Fitting a nanobody to the TcpP carrier domain

The surface this nanobody covers is a mostly helical patch where serines sit among leucines, an isoleucine, a methionine and a phenylalanine. It belongs to the carrier domain of TcpP, a nonribosomal peptide synthetase from Claviceps purpurea. Every structure and outcome here is a computational prediction, and none comes from an assay.

The target sequence: ATADTKLSALMNTMSEALTIPAQMIRPELSFTDVGGNSLLAIKMLSALRQKGLSLSMSSLFLLPTISEISNHIIEFD

The starting nanobody: EVQLVESGGGLVQPGGSLTLSCAASGFSIRNLILAWYRQAPGKKRELVAGIEPSGTTLYADSVKGRFTISRDNAKNSVYLQMNSLRAEDTAVYYCAAILLDFDYGTPTLYWGQGTLVTVSS

This is the structural model for those sequences.
């Protein structure tokens, strides 16, 4: 998987978990900019794990952009 | 009253080391995400390192292998060990704590006042 594939998976998962159109999720925005919160973060991390992707809670909240968050996604299985 | 107080900043030569400390009072750090950020003159505040209650760490690429974040829940403190310091590490370093509200709402971010680190020959 490439960096673009990880970014796309993150943005699609955000669209699903936050129930907003994917085009409203821009790579330069933060998780909280797109309406993310603690409960939605749990849902999102679970959805990523079901896709074979791991991401930490700290990455979602401490990194400034969705693009940078995607760089910390780790593939498993 | 909730406070985060940084200490340990100072003047150090390139290649040197410093340990920054951040003591929390008025709340327990046990279940919080803790982080160090830094801001150099004319630049945006940037993440340096983060640590979860589980001990899971996160580092900016620019500091990986040189800096180590750690927490001591018994002392209610978080630390940043900085080795192999460079001029570009010169910045005000801020301790931060993230209170996650799993019932509702946006996480609350608490900041310290900062401690200056100057790396200069």
């Amino acid at each position: 998987a490439t960096a673009d594939t990880k970014l796309s998976a993150l943005m699609n998962t955000m669209s699903e978990a936050l129930t907003i159109p994917a085009q409203m999720i821009r790579p330069e925005l933060s998780f909280t900019d797109v309406g993310g919160n603690s409960l939605l973060a749990i849902k999102m991390l679970s959805a990523l794990r079901q896709k074979g992707l791991s991401l930490s809670m700290s990455s979602l909240f401490l990194l400034p952009t969705i693009s940078e968050i995607s760089n910390h996604i780790i593939e498993f299985d | 009253e909730v406070q985060l107080v940084e200490s340990g900043g100072g003047l150090v030569q390139p290649g040197g080391s410093l340990t920054l400390s951040c003591a929390a009072s008025g709340f327990s750090i046990r279940n919080l995400i803790l982080a160090w950020y830094r801001q150099a003159p004319g630049k945006k505040r940037e993440l340096v390192a983060g640590i979860e209650p589980s001990g899971t760490t996160l580092y900016a690429d620019s500091v990986k292998g040189r800096f180590t974040i750690s927490r001591d829940n018994a002392k209610n403190s978080v630390y940043l060990q900085m080795n192999s310091l460079r001029a570009e590490d010169t910045a005000v370093y801020y301790c931060a704590a993230i209170l996650l509200d799993f019932d509702y709402g946006t996480p609350t971010l608490y900041w310290g006042q900062g401690t200056l680190v100057t790396v200069s020959s």

Residues are numbered sequentially along each chain, not by an antibody scheme. Each trial makes replacements in the working design, the best design so far.

Trial 1 is E52→Y, in the binder's CDR2 loop. The starting design has no reliable placement on the target, so E52 has no known partners. Of the two, the starting design is the better predicted binder, and it stays. The variant cannot be placed reliably either, so contacts offer no explanation.

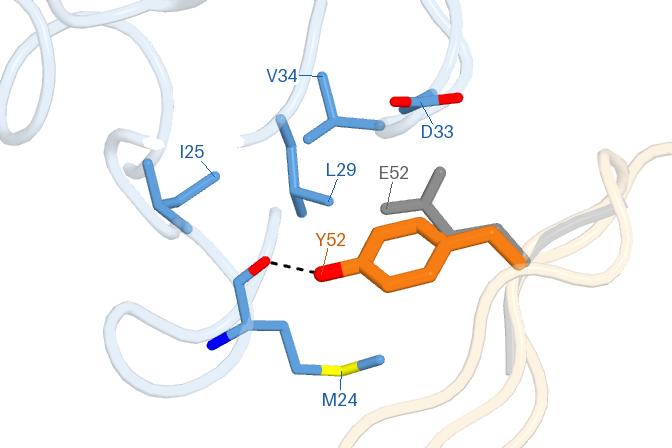
E52→Y near target M24, I25, L29, D33 and V34, with the old binder laid onto the new pose, the old side chain gray, the new one orange and target residues blue. Here and below, any dashes link polar atoms that lie close in one sampled model; only those that persist from model to model count as bonds in the text.

Trial 2 is I98→L/L109→M, both in CDR3, again with no earlier contacts to go on. The pair seems to help predicted binding greatly and becomes the working design. The binder now takes a definite position, with L98 against target F61 and M109 just brushing target L62. Leucine branches farther from the backbone than isoleucine and may fit the aromatic ring better, but neither replacement is tested alone.

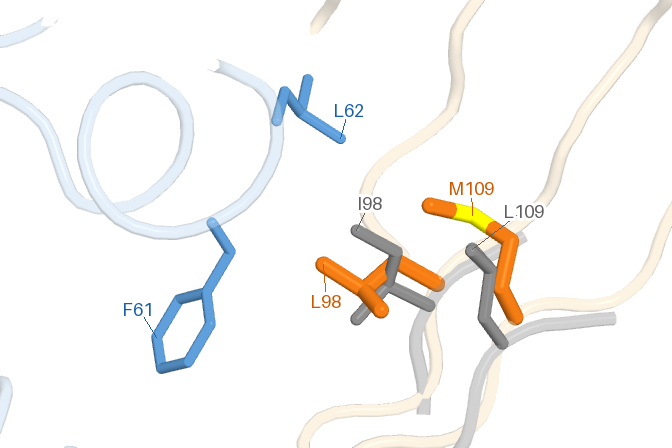
I98→L/L109→M with target F61 and L62.

Trial 3 is E52→L. In the working design, E52 lies against target S58 and hydrogen bonds to it and to the backbone of target M57 and S58. With leucine, the complex is predicted to form far less readily, and no dependable pose remains. A branched, greasy side chain probably sits poorly against these polar groups.

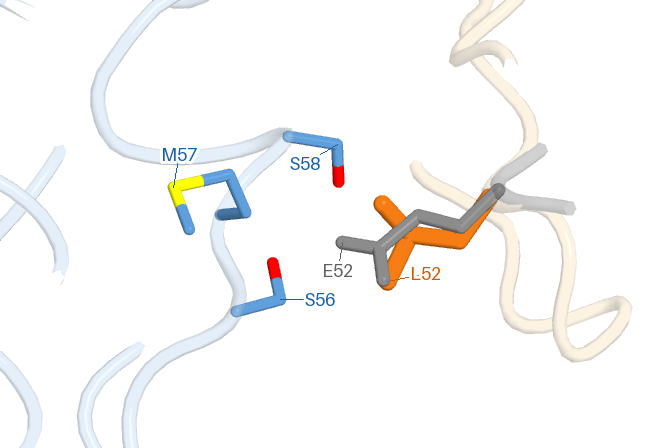
E52→L with target S56, M57 and S58.

Trial 4 is L58→S/F102→Q. Binder L58, in CDR2, rests on target S58, L62, L63 and H72, while F102, in CDR3, covers target S38, L39 and I42. Bearing both replacements, the binder is expected to bind far less strongly. Its placement becomes uncertain, plausibly because hydrophobic contact is lost, though this trial cannot say which position matters.

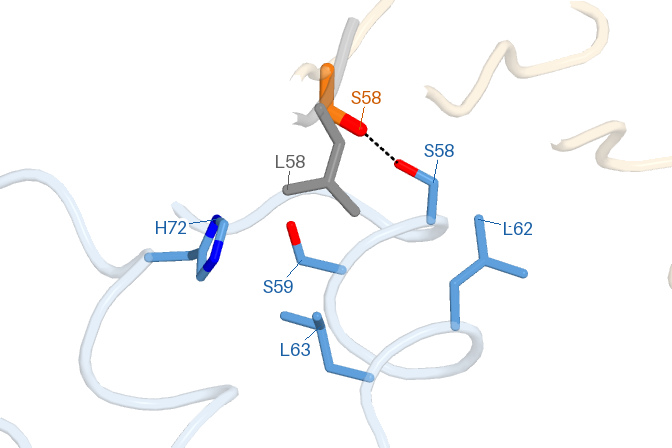
Binder L58→S with target S58, S59, L62, L63 and H72.

Trial 5 is G55→L/L58→I, both in CDR2. G55 has no lasting contact, and L58 lies on the patch around target L62 and L63. In predicted binding, the variant is about unchanged, and it is not carried forward. L55 finds no steady partner, while I58 keeps target S58 and L62 but loses L63 and H72. A hydrocarbon side chain of leucine's size appears adequate here.

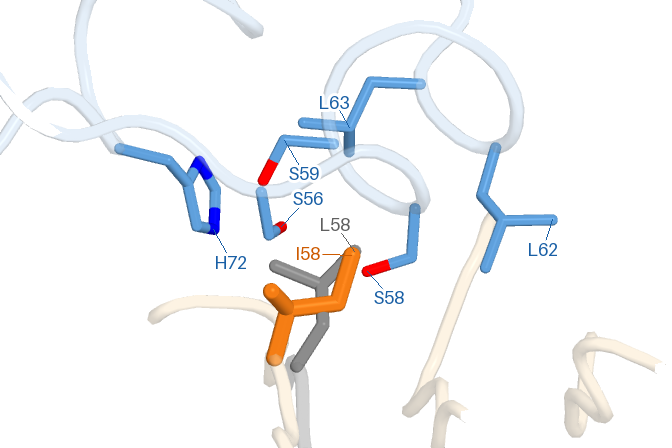
Binder L58→I with target S56, S58, S59, L62, L63 and H72.

Trial 6 is L58→H, changing only the leucine that touches target S58, L62, L63 and H72. Between this variant and the working design, the working design is by far the better predicted binder. The variant has no trustworthy pose. Histidine's flat, polar ring is likely a poor match for the two target leucines.

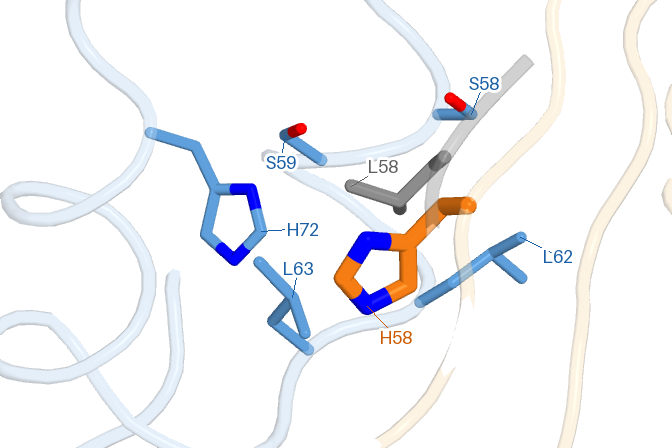
Binder L58→H with target S58, S59, L62, L63 and H72.

Trial 7 is L58→F/Y59→L, replacing the same leucine and its CDR2 neighbor, which only grazes target H72. The pair seems to hurt modelled binding badly, and the binder no longer settles in a clear position. Phenylalanine is hydrophobic, so its shape may be the trouble, although Y59→L could also contribute.

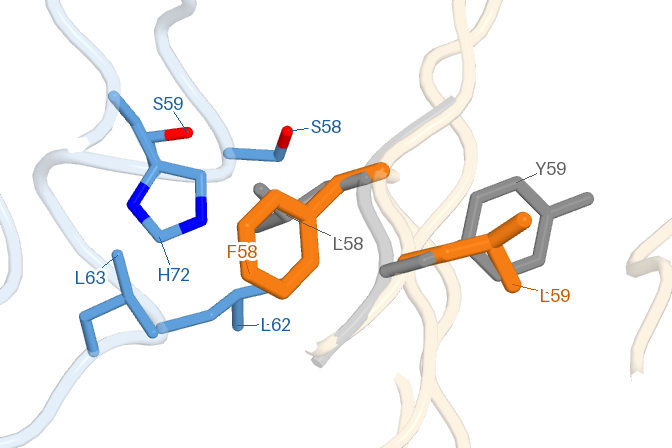
Binder L58→F/Y59→L with target S58, S59, L62, L63 and H72.

Trial 8 is F102→S, removing the ring that lies over target S38, L39 and I42. The complex is predicted to form about as readily, and the working design keeps F102. Serine makes no consistent contact, so the ring's packing seems dispensable. That points to L58→S as the likelier cause in trial 4, although serine is an imperfect stand-in for glutamine.

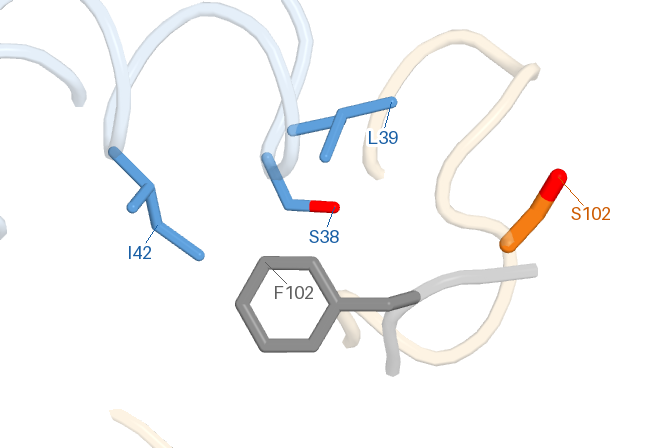
F102→S with target S38, L39 and I42.

Trial 9 is E52→Y again, now in a design where the glutamate hydrogen bonds to target M57 and S58. With tyrosine, the binder is predicted to hold the target far less strongly, and it cannot be placed with confidence. As with leucine, a bulky group may crowd the target backbone.

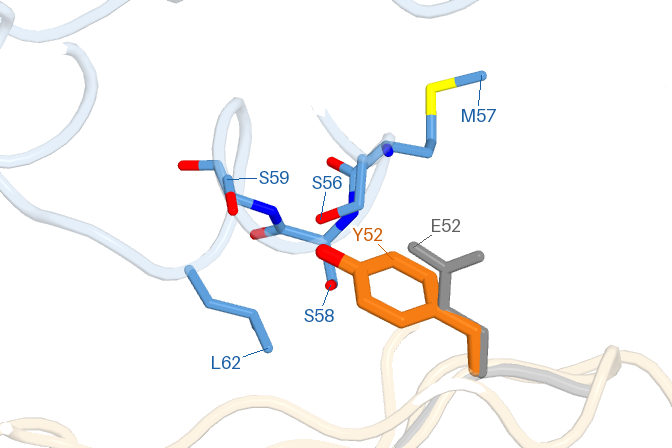
E52→Y, with the variant laid onto the earlier design's pose, beside target S56, M57, S58, S59 and L62.

Trial 10 is L58→F alone, at the contact with target S58, L62, L63 and H72. Predicted binding is severely impaired, with no reliable pose. This replacement is therefore enough to give a loss like that in trial 7. The site seems to select for shape as well as greasiness, and a rigid ring may be too large.

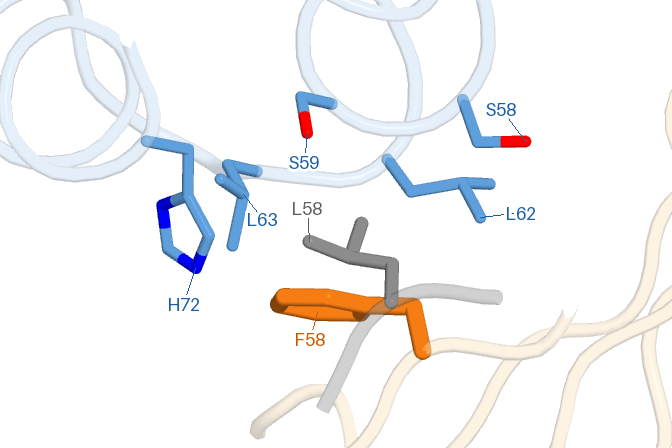
Binder L58→F with target S58, S59, L62, L63 and H72.

Trial 11 is L58→V, which puts a side chain one carbon smaller on the same patch. The better predicted binder of the two is the working design. Valine still touches target S58 and H72 but reaches neither L62 nor L63. Since isoleucine keeps target L62 and is tolerated, reaching that residue may be what counts.

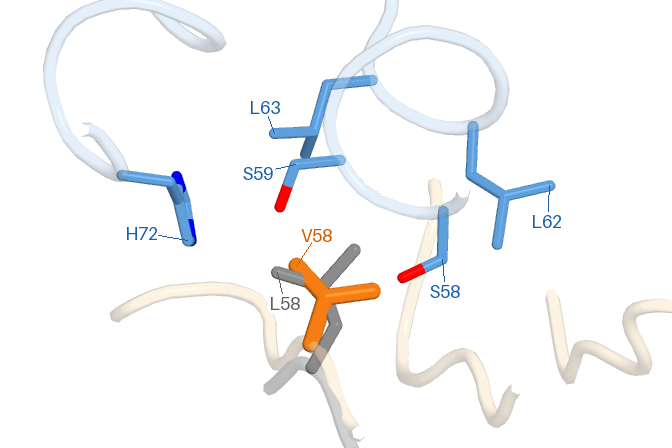
Binder L58→V with target S58, S59, L62, L63 and H72.

Trial 12 is P107→V, in CDR3, where the proline leans on target F61. The replacement seems to help predicted binding and joins the working design. Valine keeps target F61 and adds N37 and S38. Elsewhere in the loop, L100 now meets target S38, the D101 backbone hydrogen bonds to that serine, and F102 reaches target M57. Removing proline's backbone constraint may let the whole loop settle closer.

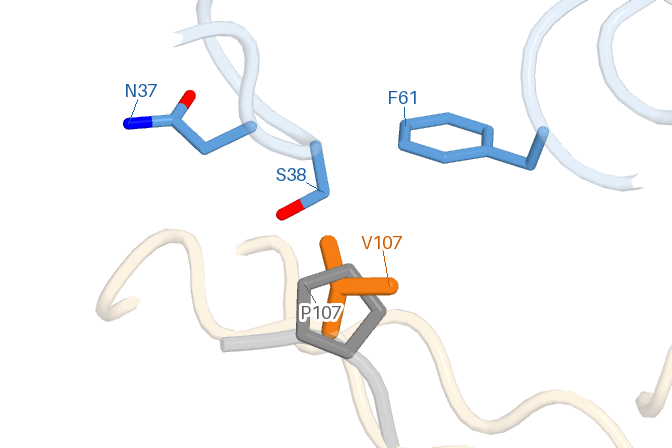
P107→V with target N37, S38 and F61.

Trial 13 is A35→K/L98→N. A35, in CDR1, sits against target L62, and L98 against target F61. After these replacements, the modelled complex forms far less readily and has no dependable arrangement. A long, charged lysine and a polar asparagine both look ill suited to these hydrophobic partners, and either could be responsible.

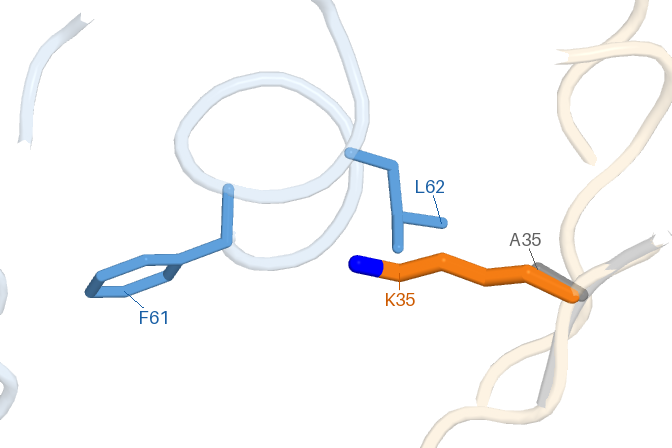
A35→K, with the variant laid onto the earlier design's pose, beside target F61 and L62.

Trial 14 is E52→A. The glutamate at this stage touches target S58 and hydrogen bonds to its side chain and backbone. Bearing alanine, the binder is expected to bind with about unchanged strength, and E52 stays. Alanine hardly reaches the serine, so the hydrogen bonds seem to bring little net benefit, perhaps because glutamate must shed water to make them. Bulk becomes the likelier explanation for the leucine and tyrosine results.

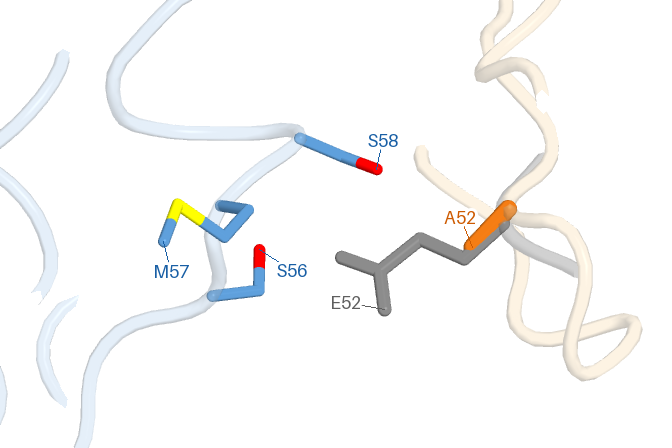
E52→A with target S56, M57 and S58.

Trial 15 is G50→I/D103→A. G50, in CDR2, lightly touches target L62, and D103, in CDR3, skims target L39. The variant's computed binding is greatly impaired. I50 presses on target S58 and L62, while A103 has no stable contact. Target L62 trades binder A35 and L47 for L98 and M109, and L47 also loses target L63. Isoleucine may be displacing the target from a snug fit, though the effect of D103→A cannot be separated out.

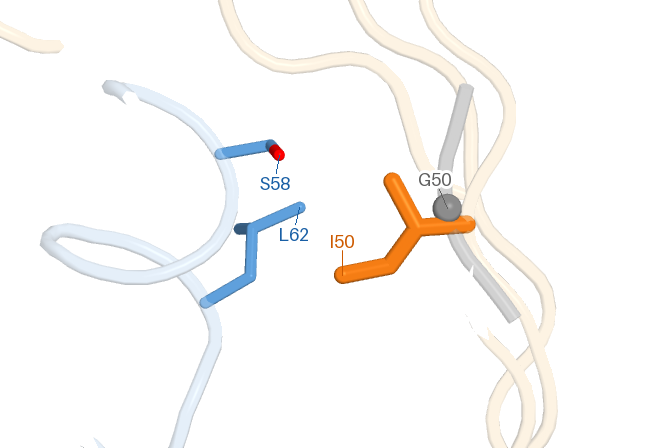
G50→I with target S58 and L62.

Trial 16 is I33→F/E52→D. I33, in CDR1, contacts target M57, S58 and L62, and E52 hydrogen bonds to target S58. Of the two designs, the working design is predicted to bind better. F33 keeps target M57 and S58 but loses L62, and the shorter D52 makes none of the hydrogen bonds. Binder L58 also loses target L62, and L100 loses target M57. Since alanine is tolerated at 52, the new ring is a reasonable suspect, but aspartate may carry its own cost.

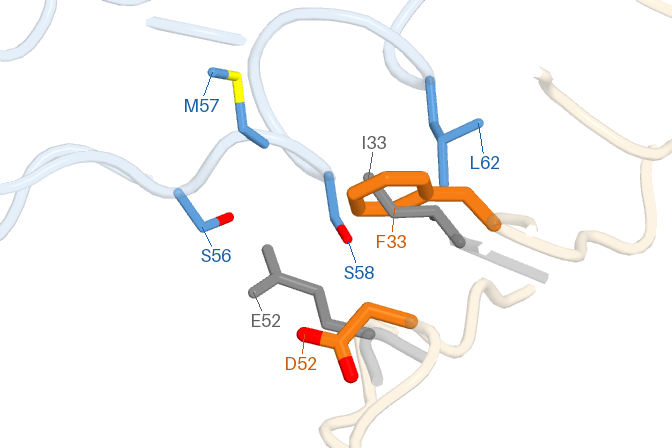
I33→F/E52→D with target S56, M57, S58 and L62.

Trial 17 is T106→V, at a CDR3 residue that only brushes target S38. It seems neutral for predicted binding and is not kept. Valine makes the same faint contact, while binder G105 loses its backbone hydrogen bond to the backbone of target S38. Swapping a hydroxyl for a methyl probably matters little at so marginal a contact.

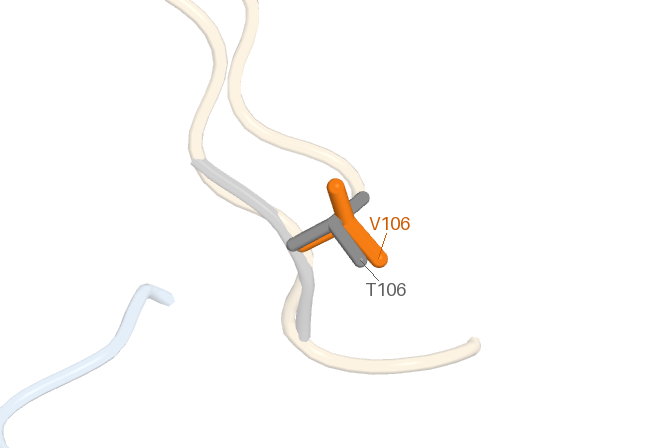
T106→V, with no target residue close enough to be drawn.

Trial 18 is L100→F, in CDR3, where the leucine lies against target S38, M57 and F61. With phenylalanine, the complex is predicted to form less readily, so L100 stays. The ring touches the same residues, while framework Y37 gains packing against target L62 and V107 loses target N37. The contacts do not clearly explain the loss, though the larger ring may nudge the loop out of place.

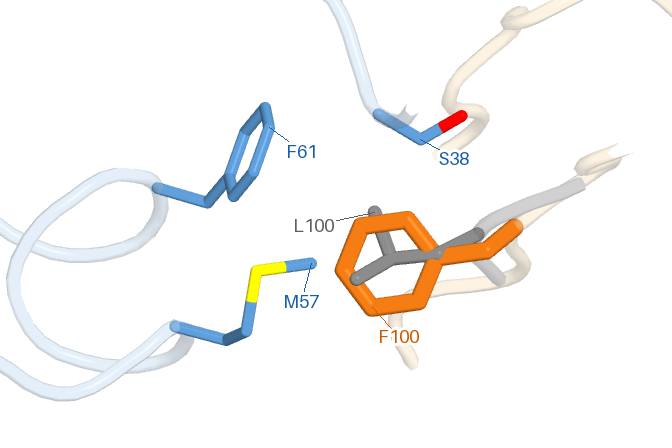
L100→F with target S38, M57 and F61.

The best design overall is the one from trial 12, carrying I98→L/P107→V/L109→M. It is predicted to bind far better than the start, and its interface is modelled with moderate confidence.

Its sequence: EVQLVESGGGLVQPGGSLTLSCAASGFSIRNLILAWYRQAPGKKRELVAGIEPSGTTLYADSVKGRFTISRDNAKNSVYLQMNSLRAEDTAVYYCAALLLDFDYGTVTMYWGQGTLVTVSS

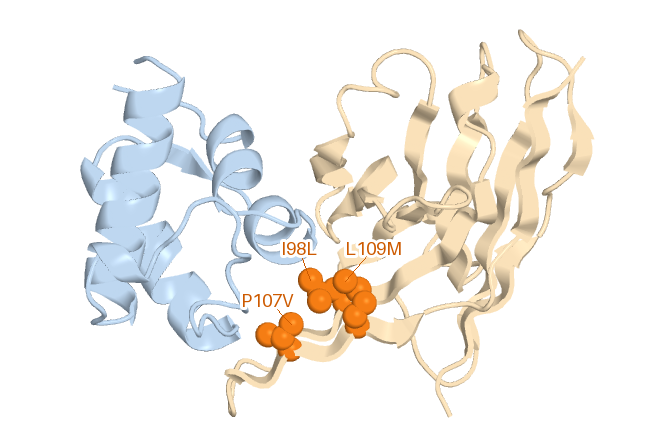
The whole final complex, with the target pale blue, the binder pale orange and the side chains of I98→L/P107→V/L109→M as orange spheres.

The predictions favor a binder that meets target M57, F61, L62 and L63 with aliphatic side chains of closely matched size. In CDR3, that means leucines at 98 and 100 and valine in place of proline at 107, all around target F61, with the loop's backbone hydrogen bonding to target S38. M109 comes with L98, and its own share is unknown. Around target L62, the favored binder has I33, A35, framework L47 and leucine or isoleucine at 58, while framework Y37 hydrogen bonds to the target backbone.

The predictions argue against rings or shorter side chains at binder position 58, phenylalanine at 100, and leucine or tyrosine at 52, where glutamate and alanine both serve. Paired replacements suggest, less firmly, avoiding extra bulk at 33 and 50 and charged or polar groups at 35 and 98. Binder positions 55, 102 and 106 look more forgiving. At the center of this interface, the predicted preference is for hydrophobic side chains that reach their partners without crowding them.